Nanobody design against a Streptomyces CATRA-associated small protein

The starting design is a 124-residue nanobody modelled against a largely helical surface of the CATRA-Associated Small Protein domain-containing protein from Streptomyces. All structures and binding effects here are predicted, and none are measured.

Target sequence: MDLGEAPGSGPVDDDEWSQLRATAVAVMSELKLRELSAQRWSSAAGVLGRLADATASADLAVMTAVIDDLRLLTVIRVKHVDKQPAPREVQERLDVLIASLNARGREPRAAAGPPGGG

Starting nanobody: QVQLVESGGGLVQPGGSLRLSCAASGFISSIDVMAWFRQAPGKEREGVSWLNTGTGGTTYVDSVKDRFTISRHNANNTVYLQMNMLKPEDTAIYYCAAFRISYSGGFLDLSRYWGQGTQVTVSS

This is the structural model for those sequences.
């Protein structure tokens, strides 16, 4: 039994998913420290929903797009007007999603979870 | 649906250690993340540590990194927070929390469950 990894992982897929997961964690961690407009925080909440879905389905392409969208929220410098820290609801979502992507992680899954759940 | 009961709080001197326990019961099979939060007097509740129930992975805020350790014992559905090198600023009510992540209609939805809290006081 392989400790911490499922059998059959391909190096490219595993490496790419691991890199995407680490990048998502880094971008979300940075986002926690930012002040953005209320509208940008609302956009962030939507993107975080897509991130959760991409994580559950292990969809590399969607995860890549989600990471890009999160970066745009933090990189594009639009006026300092109306900047605020993440609302508590968004902070909780960030913390929980970061935890759900932790680097000890599960392999990306092409299908639904293990058969035992029904 | 999910009930969380914390224990292990108390009074300890600076530099001391405490271990908090969180017993989870009820419908816990779909919980994605277990966590510890704390609320100091006059402050908002803040997250301290998170545990991925699927992978066992852990995350910590910087202020407790290398001093606190979150862990889980699957057989009895208990999550622990080992707190070492305690400081007066760690004084707070500590809450166990559980989160279910769901994706519905393109939106992230968190179901969250809280314990009643256990007091930790770090004082001479």
């Amino acid at each position: 039994m392989d400790l911490g990894e499922a059998p059959g992982s391909g190096p490219v897929d595993d490496d790419e998913w691991s890199q995407l997961r680490a990048t998502a964690v880094a971008v979300m961690s940075e986002l926690k420290l930012r002040e953005l407009s209320a509208q940008r925080w609302s956009s962030a909440a939507g993107v975080l929903g897509r991130l959760a879905d991409a994580t559950a389905s292990a969809d590399l392409a969607v995860m890549t797009a989600v990471i890009d969208d999160l970066r745009l929220l933090t990189v594009i410098r639009v006026k300092h007007v109306d900047k605020q820290p993440a609302p508590r609801e968004v902070q909780e979502r960030l913390d929980v999603l970061i935890a759900s992507l932790n680097a000890r992680g599960r392999e990306p899954r092409a299908a639904a979870g293990p058969p035992g759940g029904g | 649906q999910v009930q969380l009961v914390e224990s292990g709080g108390g009074l300890v001197q600076p530099g001391g250690s405490l271990r908090l326990s969180c017993a989870a019961s009820g419908f816990i099979s779909s919980i994605d993340v277990m966590a510890w939060f704390r609320q100091a007097p006059g402050k908002e509740r803040e997250g301290v540590s998170w545990l991925n129930t699927g992978t066992g992975g852990t995350t910590y805020v910087d202020s407790v990194k290398d001093r606190f350790t979150i862990s889980r014992h699957n057989a009895n559905n208990t999550v622990y927070l080992q707190m070492n090198m305690l400081k007066p600023e760690d004084t707070a009510i500590y809450y166990c929390a559980a989160f279910r992540i769901s994706y519905s209609g393109g939106f992230l939805d968190l179901s969250r469950y809280w314990g009643q809290g256990t007091q930790v006081t770090v004082s001479s």

Numbering is sequential along each chain, without an antibody numbering scheme. The binder's V33 (CDR1), W50 (CDR2), F99, I101, L108 and L110 (CDR3) cover the target helix around V96 and A99. Binder N52 hydrogen bonds to the backbone of target A99 and S100, while Y103 rests on G49 and D53 of another target helix. Binder E44 and R112 form salt bridges with target R88 and E92, respectively.

Trial 1 makes Y103S and G105Y in CDR3, and the model finds the variant more likely to bind. The tyrosine at 103 lay against target G49 and D53, whereas the serine touches A52 and hydrogen bonds to D53, including its backbone. Binder Y105 only grazes D53, and the backbone of binder G106 gains a hydrogen bond to it. A small polar residue may let the loop settle around the aspartate, though neither substitution is tested alone. Both carry forward.

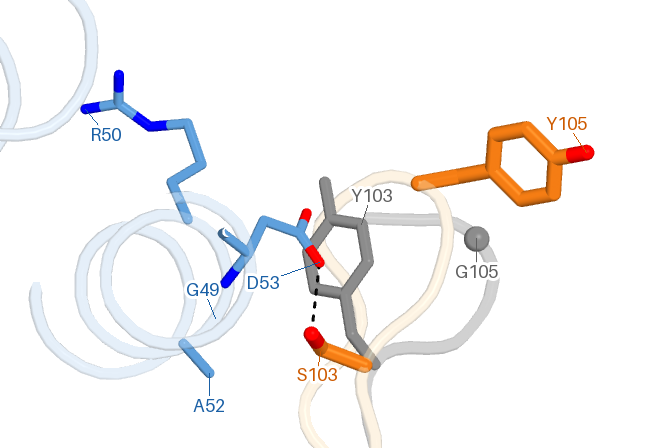
Y103S and G105Y near target G49, A52 and D53, with old side chains gray, new ones orange and target residues blue. In every panel, a dashed line is a polar contact in that particular model; the description keeps to bonds found in a majority of the models.

Trial 2 combines T53S, G54A and R112D, for a large predicted loss. The model cannot place the variant reliably. Binder T53 and G54 had no lasting target contact, while R112 paired with target E92. Aspartate cannot make that salt bridge, but this trial does not show whether that causes the loss.

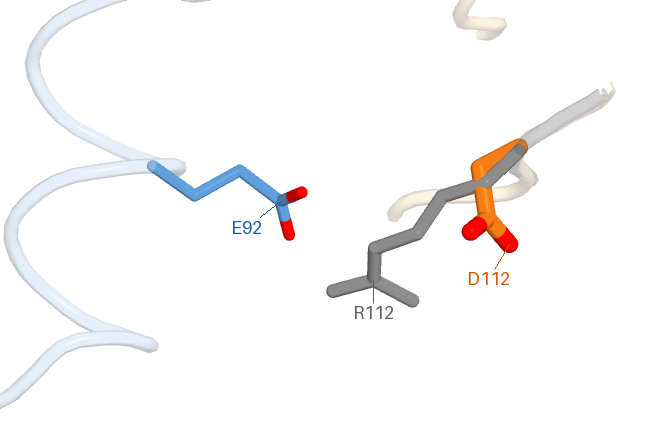
R112D beside target E92, overlaid on the earlier pose.

Trial 3, with T59I, F99I and Y105K, is much less likely to bind by the model. No dependable pose emerges. Isoleucine lacks the hydroxyl that could sustain binder T59's hydrogen bond to target N102, and it may cover target E92 and V96 less well than the F99 ring. Binder Y105 had only a glancing contact to lose.

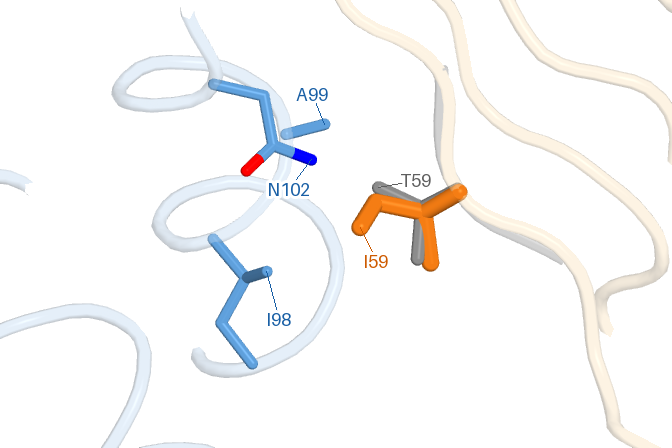
T59I near target I98, A99 and N102, overlaid on the earlier pose.

Trial 4 introduces V33G, N52Y and F99G. The predicted loss is large, and the binder's placement is uncertain. The glycines remove side chains that covered target V96. Tyrosine may also be too bulky where binder N52 hydrogen bonded to the backbone of target A99, S100 and N102.

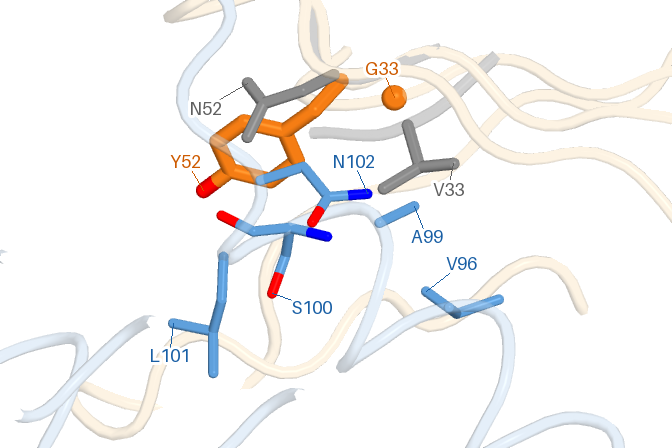
N52Y and V33G near target V96, A99, S100 and N102, overlaid on the earlier pose.

Trial 5 makes G56R, S103R and L110D, which leave the design far less likely to bind in the model. There is no settled pose. Binder G56 skimmed target R104, so an arginine there could meet repulsion. S103R gives up the compact partner of target D53, and L110D puts a charge where leucine lay over target E92, R93 and V96.

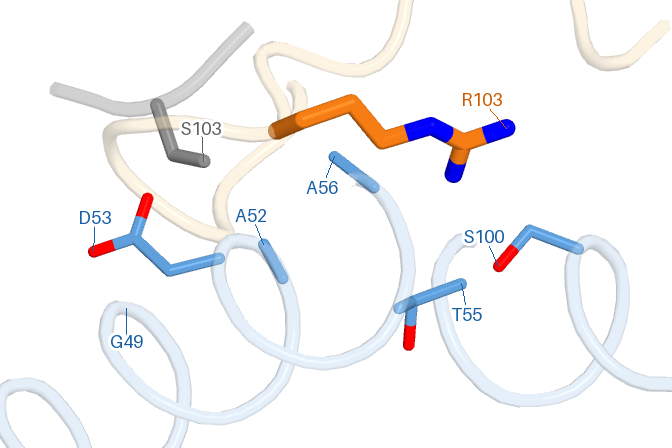
S103R near target A52, D53 and A56, overlaid on the earlier pose.

Trial 6 tests T55Y, G56S and L110R and gives a large predicted loss. Binder T55 had hydrogen bonded to the backbone of target N102 and touched A103, a fit that tyrosine may be too large to keep. G56S adds a side chain near target R104, and L110R again charges a nonpolar contact. Without a credible pose, these remain inferences.

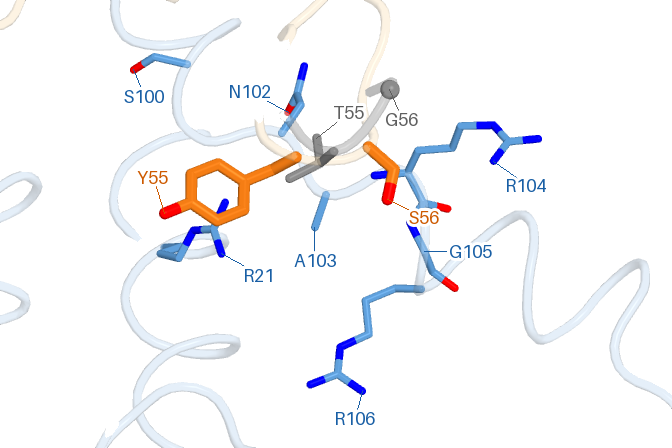
T55Y and G56S near target N102, A103 and R104, overlaid on the earlier pose.

In trial 7, N52K, T55I and L108V make binding much less likely by the model. The complex is poorly defined. Long lysine and nonpolar isoleucine seem ill suited to the short hydrogen bonds that binder N52 and T55 made with the target backbone. Valine also has less reach than binder L108, which nestled against target L48, R93 and L97.

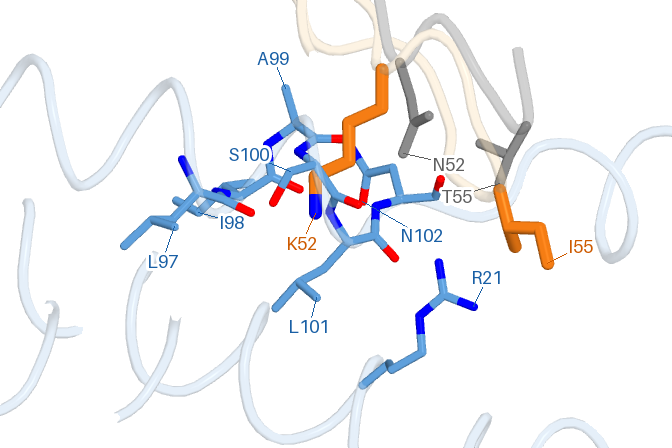
N52K and T55I near target A99, S100 and N102, overlaid on the earlier pose.

Trial 8 pairs T55I with L108F and L110I, and the result is a large predicted loss. No trustworthy pose is found. Both binder leucines give way to other hydrophobic residues, so shape may matter around target R93, V96 and L97. However, T55I also removes a hydroxyl and could account for the result itself.

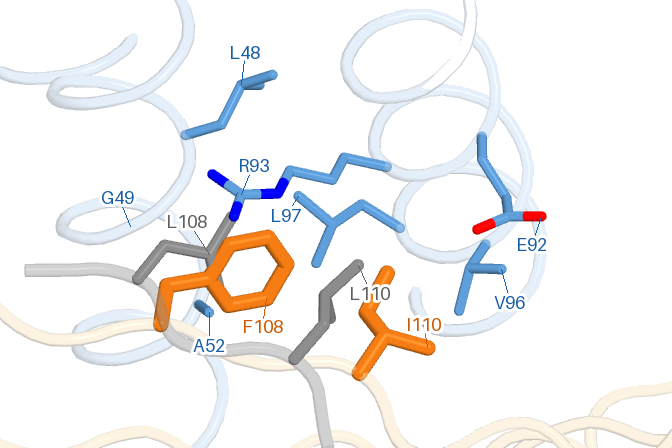
L108F and L110I near target L48, R93, V96 and L97.

Trial 9 makes N52E and I101L, and the variant is less likely to bind according to the model. It also docks differently. Binder E52 now contacts target I76 and R77, hydrogen bonding to the R77 backbone, and position 101 leaves target V96 and L97 for I76. Glutamate normally cannot donate hydrogen bonds to backbone carbonyls as asparagine can, which may explain the move.

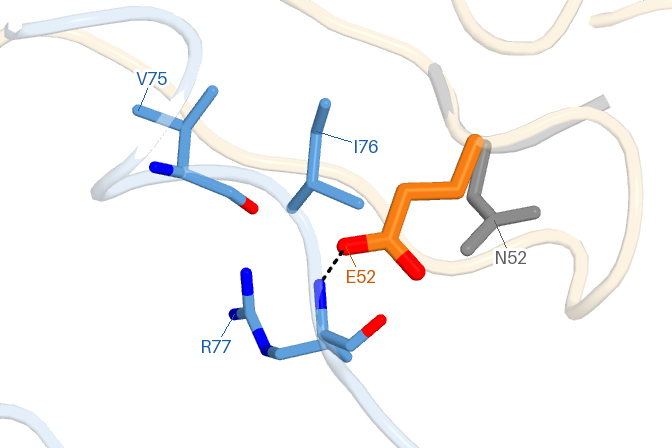
N52E near target V75, I76 and R77, with the earlier binder overlaid on the variant's pose.

Trial 10 combines T55Q with I101L, at a large predicted loss. The model settles on no clear arrangement. Glutamine is polar but may overshoot threonine's contact with the target N102 backbone, and leucine branches differently from the isoleucine that fitted target V96 and L97. Either could be responsible.

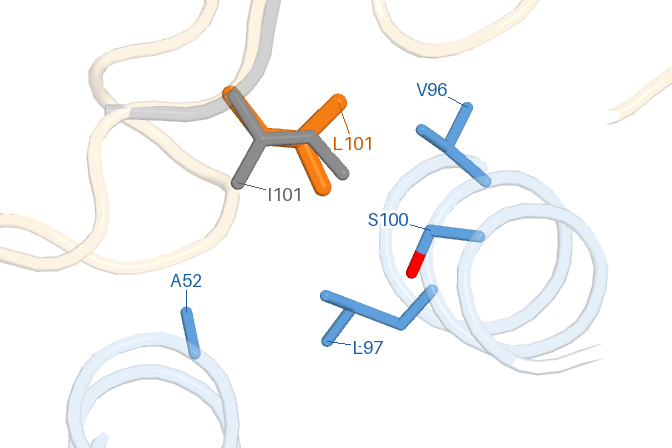
I101L near target V96, L97 and S100, overlaid on the earlier pose.

With G57E, T59G and L110N, trial 11 is far less likely to bind by the model. Its pose is unreliable. Binder G57 brushed target N102, A103 and R104, where glutamate may lack room. T59G removes the side chain beside target N102, and L110N puts a polar amide in place of the leucine covering target V96.

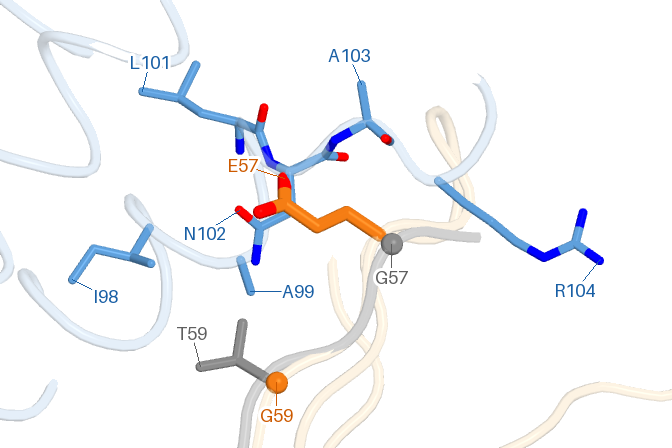
G57E and T59G near target N102, A103 and R104, overlaid on the earlier pose.

Trial 12 brings W50Y, G57S and G106Q, and the predicted loss is large. The variant has no convincing placement. Tyrosine offers less surface than the tryptophan that lay across target D95 and A99. Adding side chains to the glycines may also distort the binder's loops, including the backbone hydrogen bond from G106 to target D53.

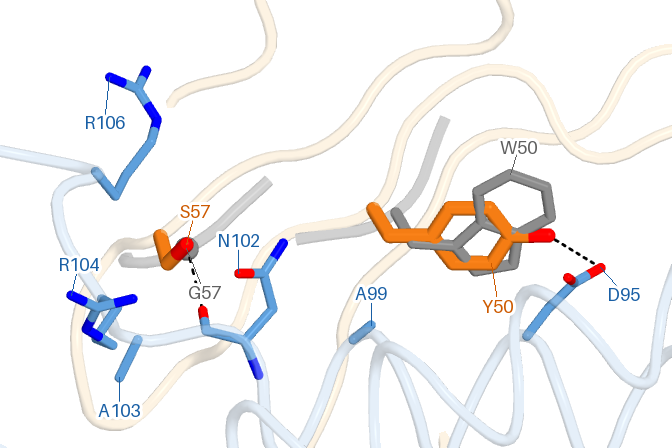
W50Y and G57S near target D95, A99, N102 and R104.

Trial 13 makes T53S, G54A and F99Y, for a predicted gain. Binder Y99 keeps the ring's contacts with target E92 and V96 and adds a hydrogen bond to E92. Positions 53 and 54 still make no lasting contact, and binder N52 loses its packing against target S100. The new hydroxyl is the likeliest explanation, though it is not isolated. All three substitutions are kept.

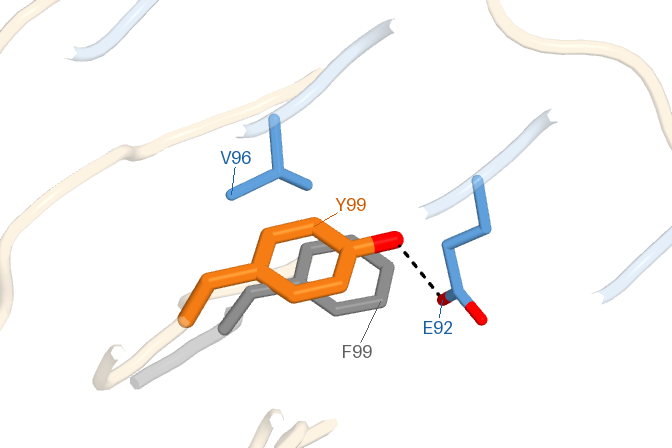
F99Y beside target E92 and V96.

Trial 14 adds S102L, S111K and R112D, and the design becomes more likely to bind by the model. Binder positions 102 and 111 have no persistent target contact before or after. D112 gives up the salt bridge and sits near the like charge of target E92, so the contacts do not explain the gain. All three carry forward. The best design so far now holds every substitution from trial 2, which suggests that their effect depends on the surrounding sequence.

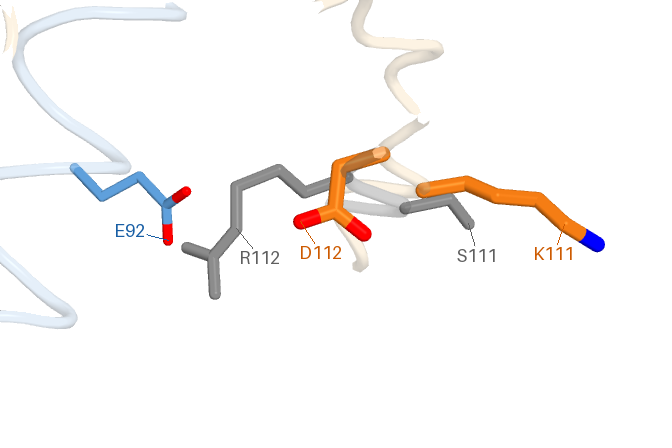
R112D and S111K, shown with target E92.

Trial 15 tries G57Q, Y99N and L108E, giving a large predicted loss. The binder cannot be positioned with confidence. Glutamine may crowd target N102 and R104, and asparagine lacks the ring that spanned target E92 and V96. Glutamate brings a charge to the spot where leucine fitted against target G49, R93 and L97.

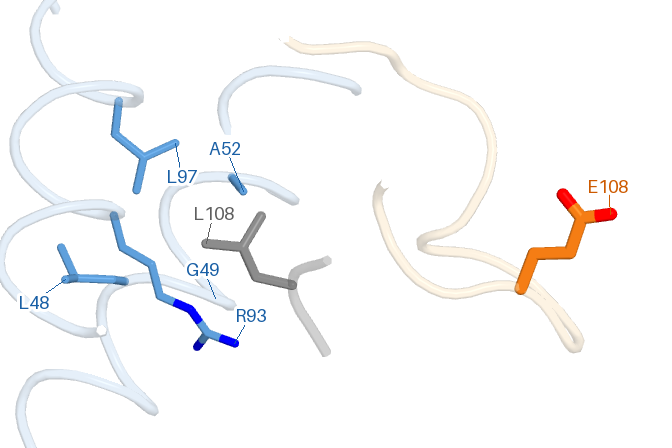
L108E near target G49, R93 and L97, overlaid on the earlier pose.

Trial 16 makes W50L, Y99Q and G106Q, and the model rates binding much less likely. The pose shifts, with binder L50 against target D68 and R71 and binder Q99 hydrogen bonded to R71. Position 106 no longer holds target D53. Losing both aromatic rings plausibly removes too much of the surface that matched the original site.

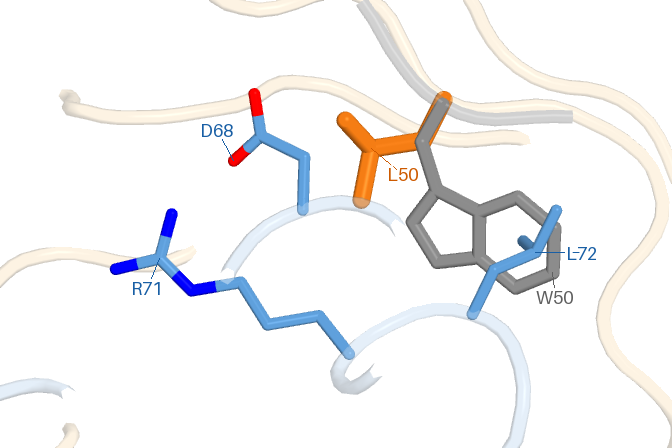
W50L near target D68, R71 and L72, with the earlier binder overlaid on the variant's pose.

Trial 17 combines N52M, S103R and L108E, and a large predicted loss follows. No reliable complex emerges. Methionine cannot reproduce asparagine's hydrogen bonds to the target backbone, arginine may be too long beside target A52 and D53, and glutamate seems a poor neighbor for target L97.

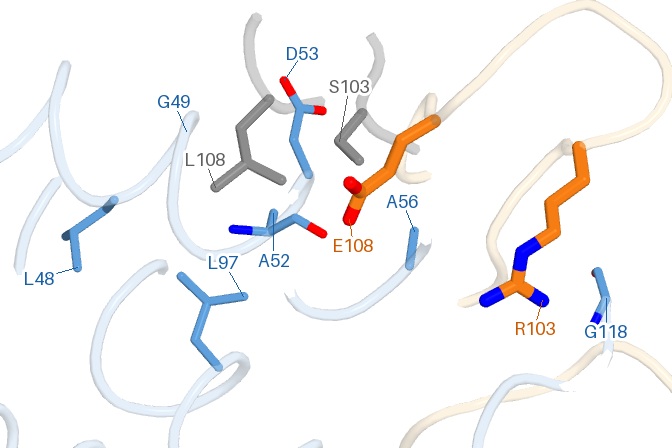
L108E and S103R near target G49, A52, D53 and L97, overlaid on the earlier pose.

The best design overall comes from trial 14 and carries T53S, G54A, F99Y, S102L, Y103S, G105Y, S111K and R112D. By the model it is far more likely to bind than the start, with moderate confidence in its interface.

Final nanobody: QVQLVESGGGLVQPGGSLRLSCAASGFISSIDVMAWFRQAPGKEREGVSWLNSATGGTTYVDSVKDRFTISRHNANNTVYLQMNMLKPEDTAIYYCAAYRILSSYGFLDLKDYWGQGTQVTVSS

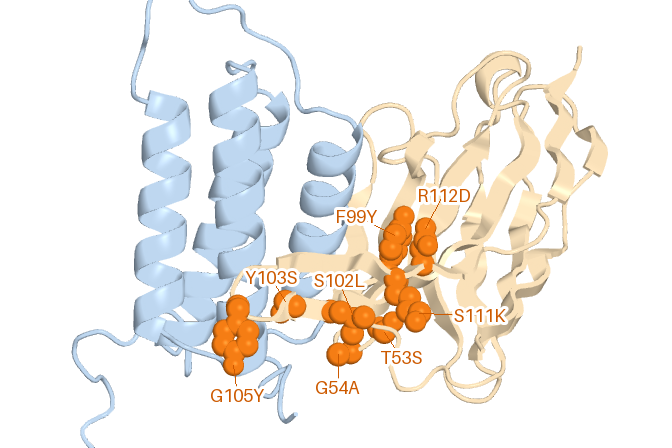
The final complex, with the target pale blue, the binder pale orange and side chains that differ from the start as orange spheres.

The predictions favor a binder that covers target V96, L97 and A99 with nonpolar side chains: V33, W50, I101, L108 and L110. Position 99 appears to need an aromatic ring, with tyrosine also able to hydrogen bond to target E92. Short polar residues suit the edges. Binder N52 and T55 hold the target backbone around A99 to N102, while S103 and the backbone of binder residues 104 to 106 hold target D53. A salt bridge from binder position 112 appears dispensable.

The predictions argue against charged or polar replacements for binder L108 and L110, long side chains at 52, 55 and 103, and loss of the rings at 50 and 99. Variants that replace binder G56, G57 or G106, or reshape I101, L108 or L110, also fare worse in the model. Every trial changes several residues, so these preferences are inferred from combinations.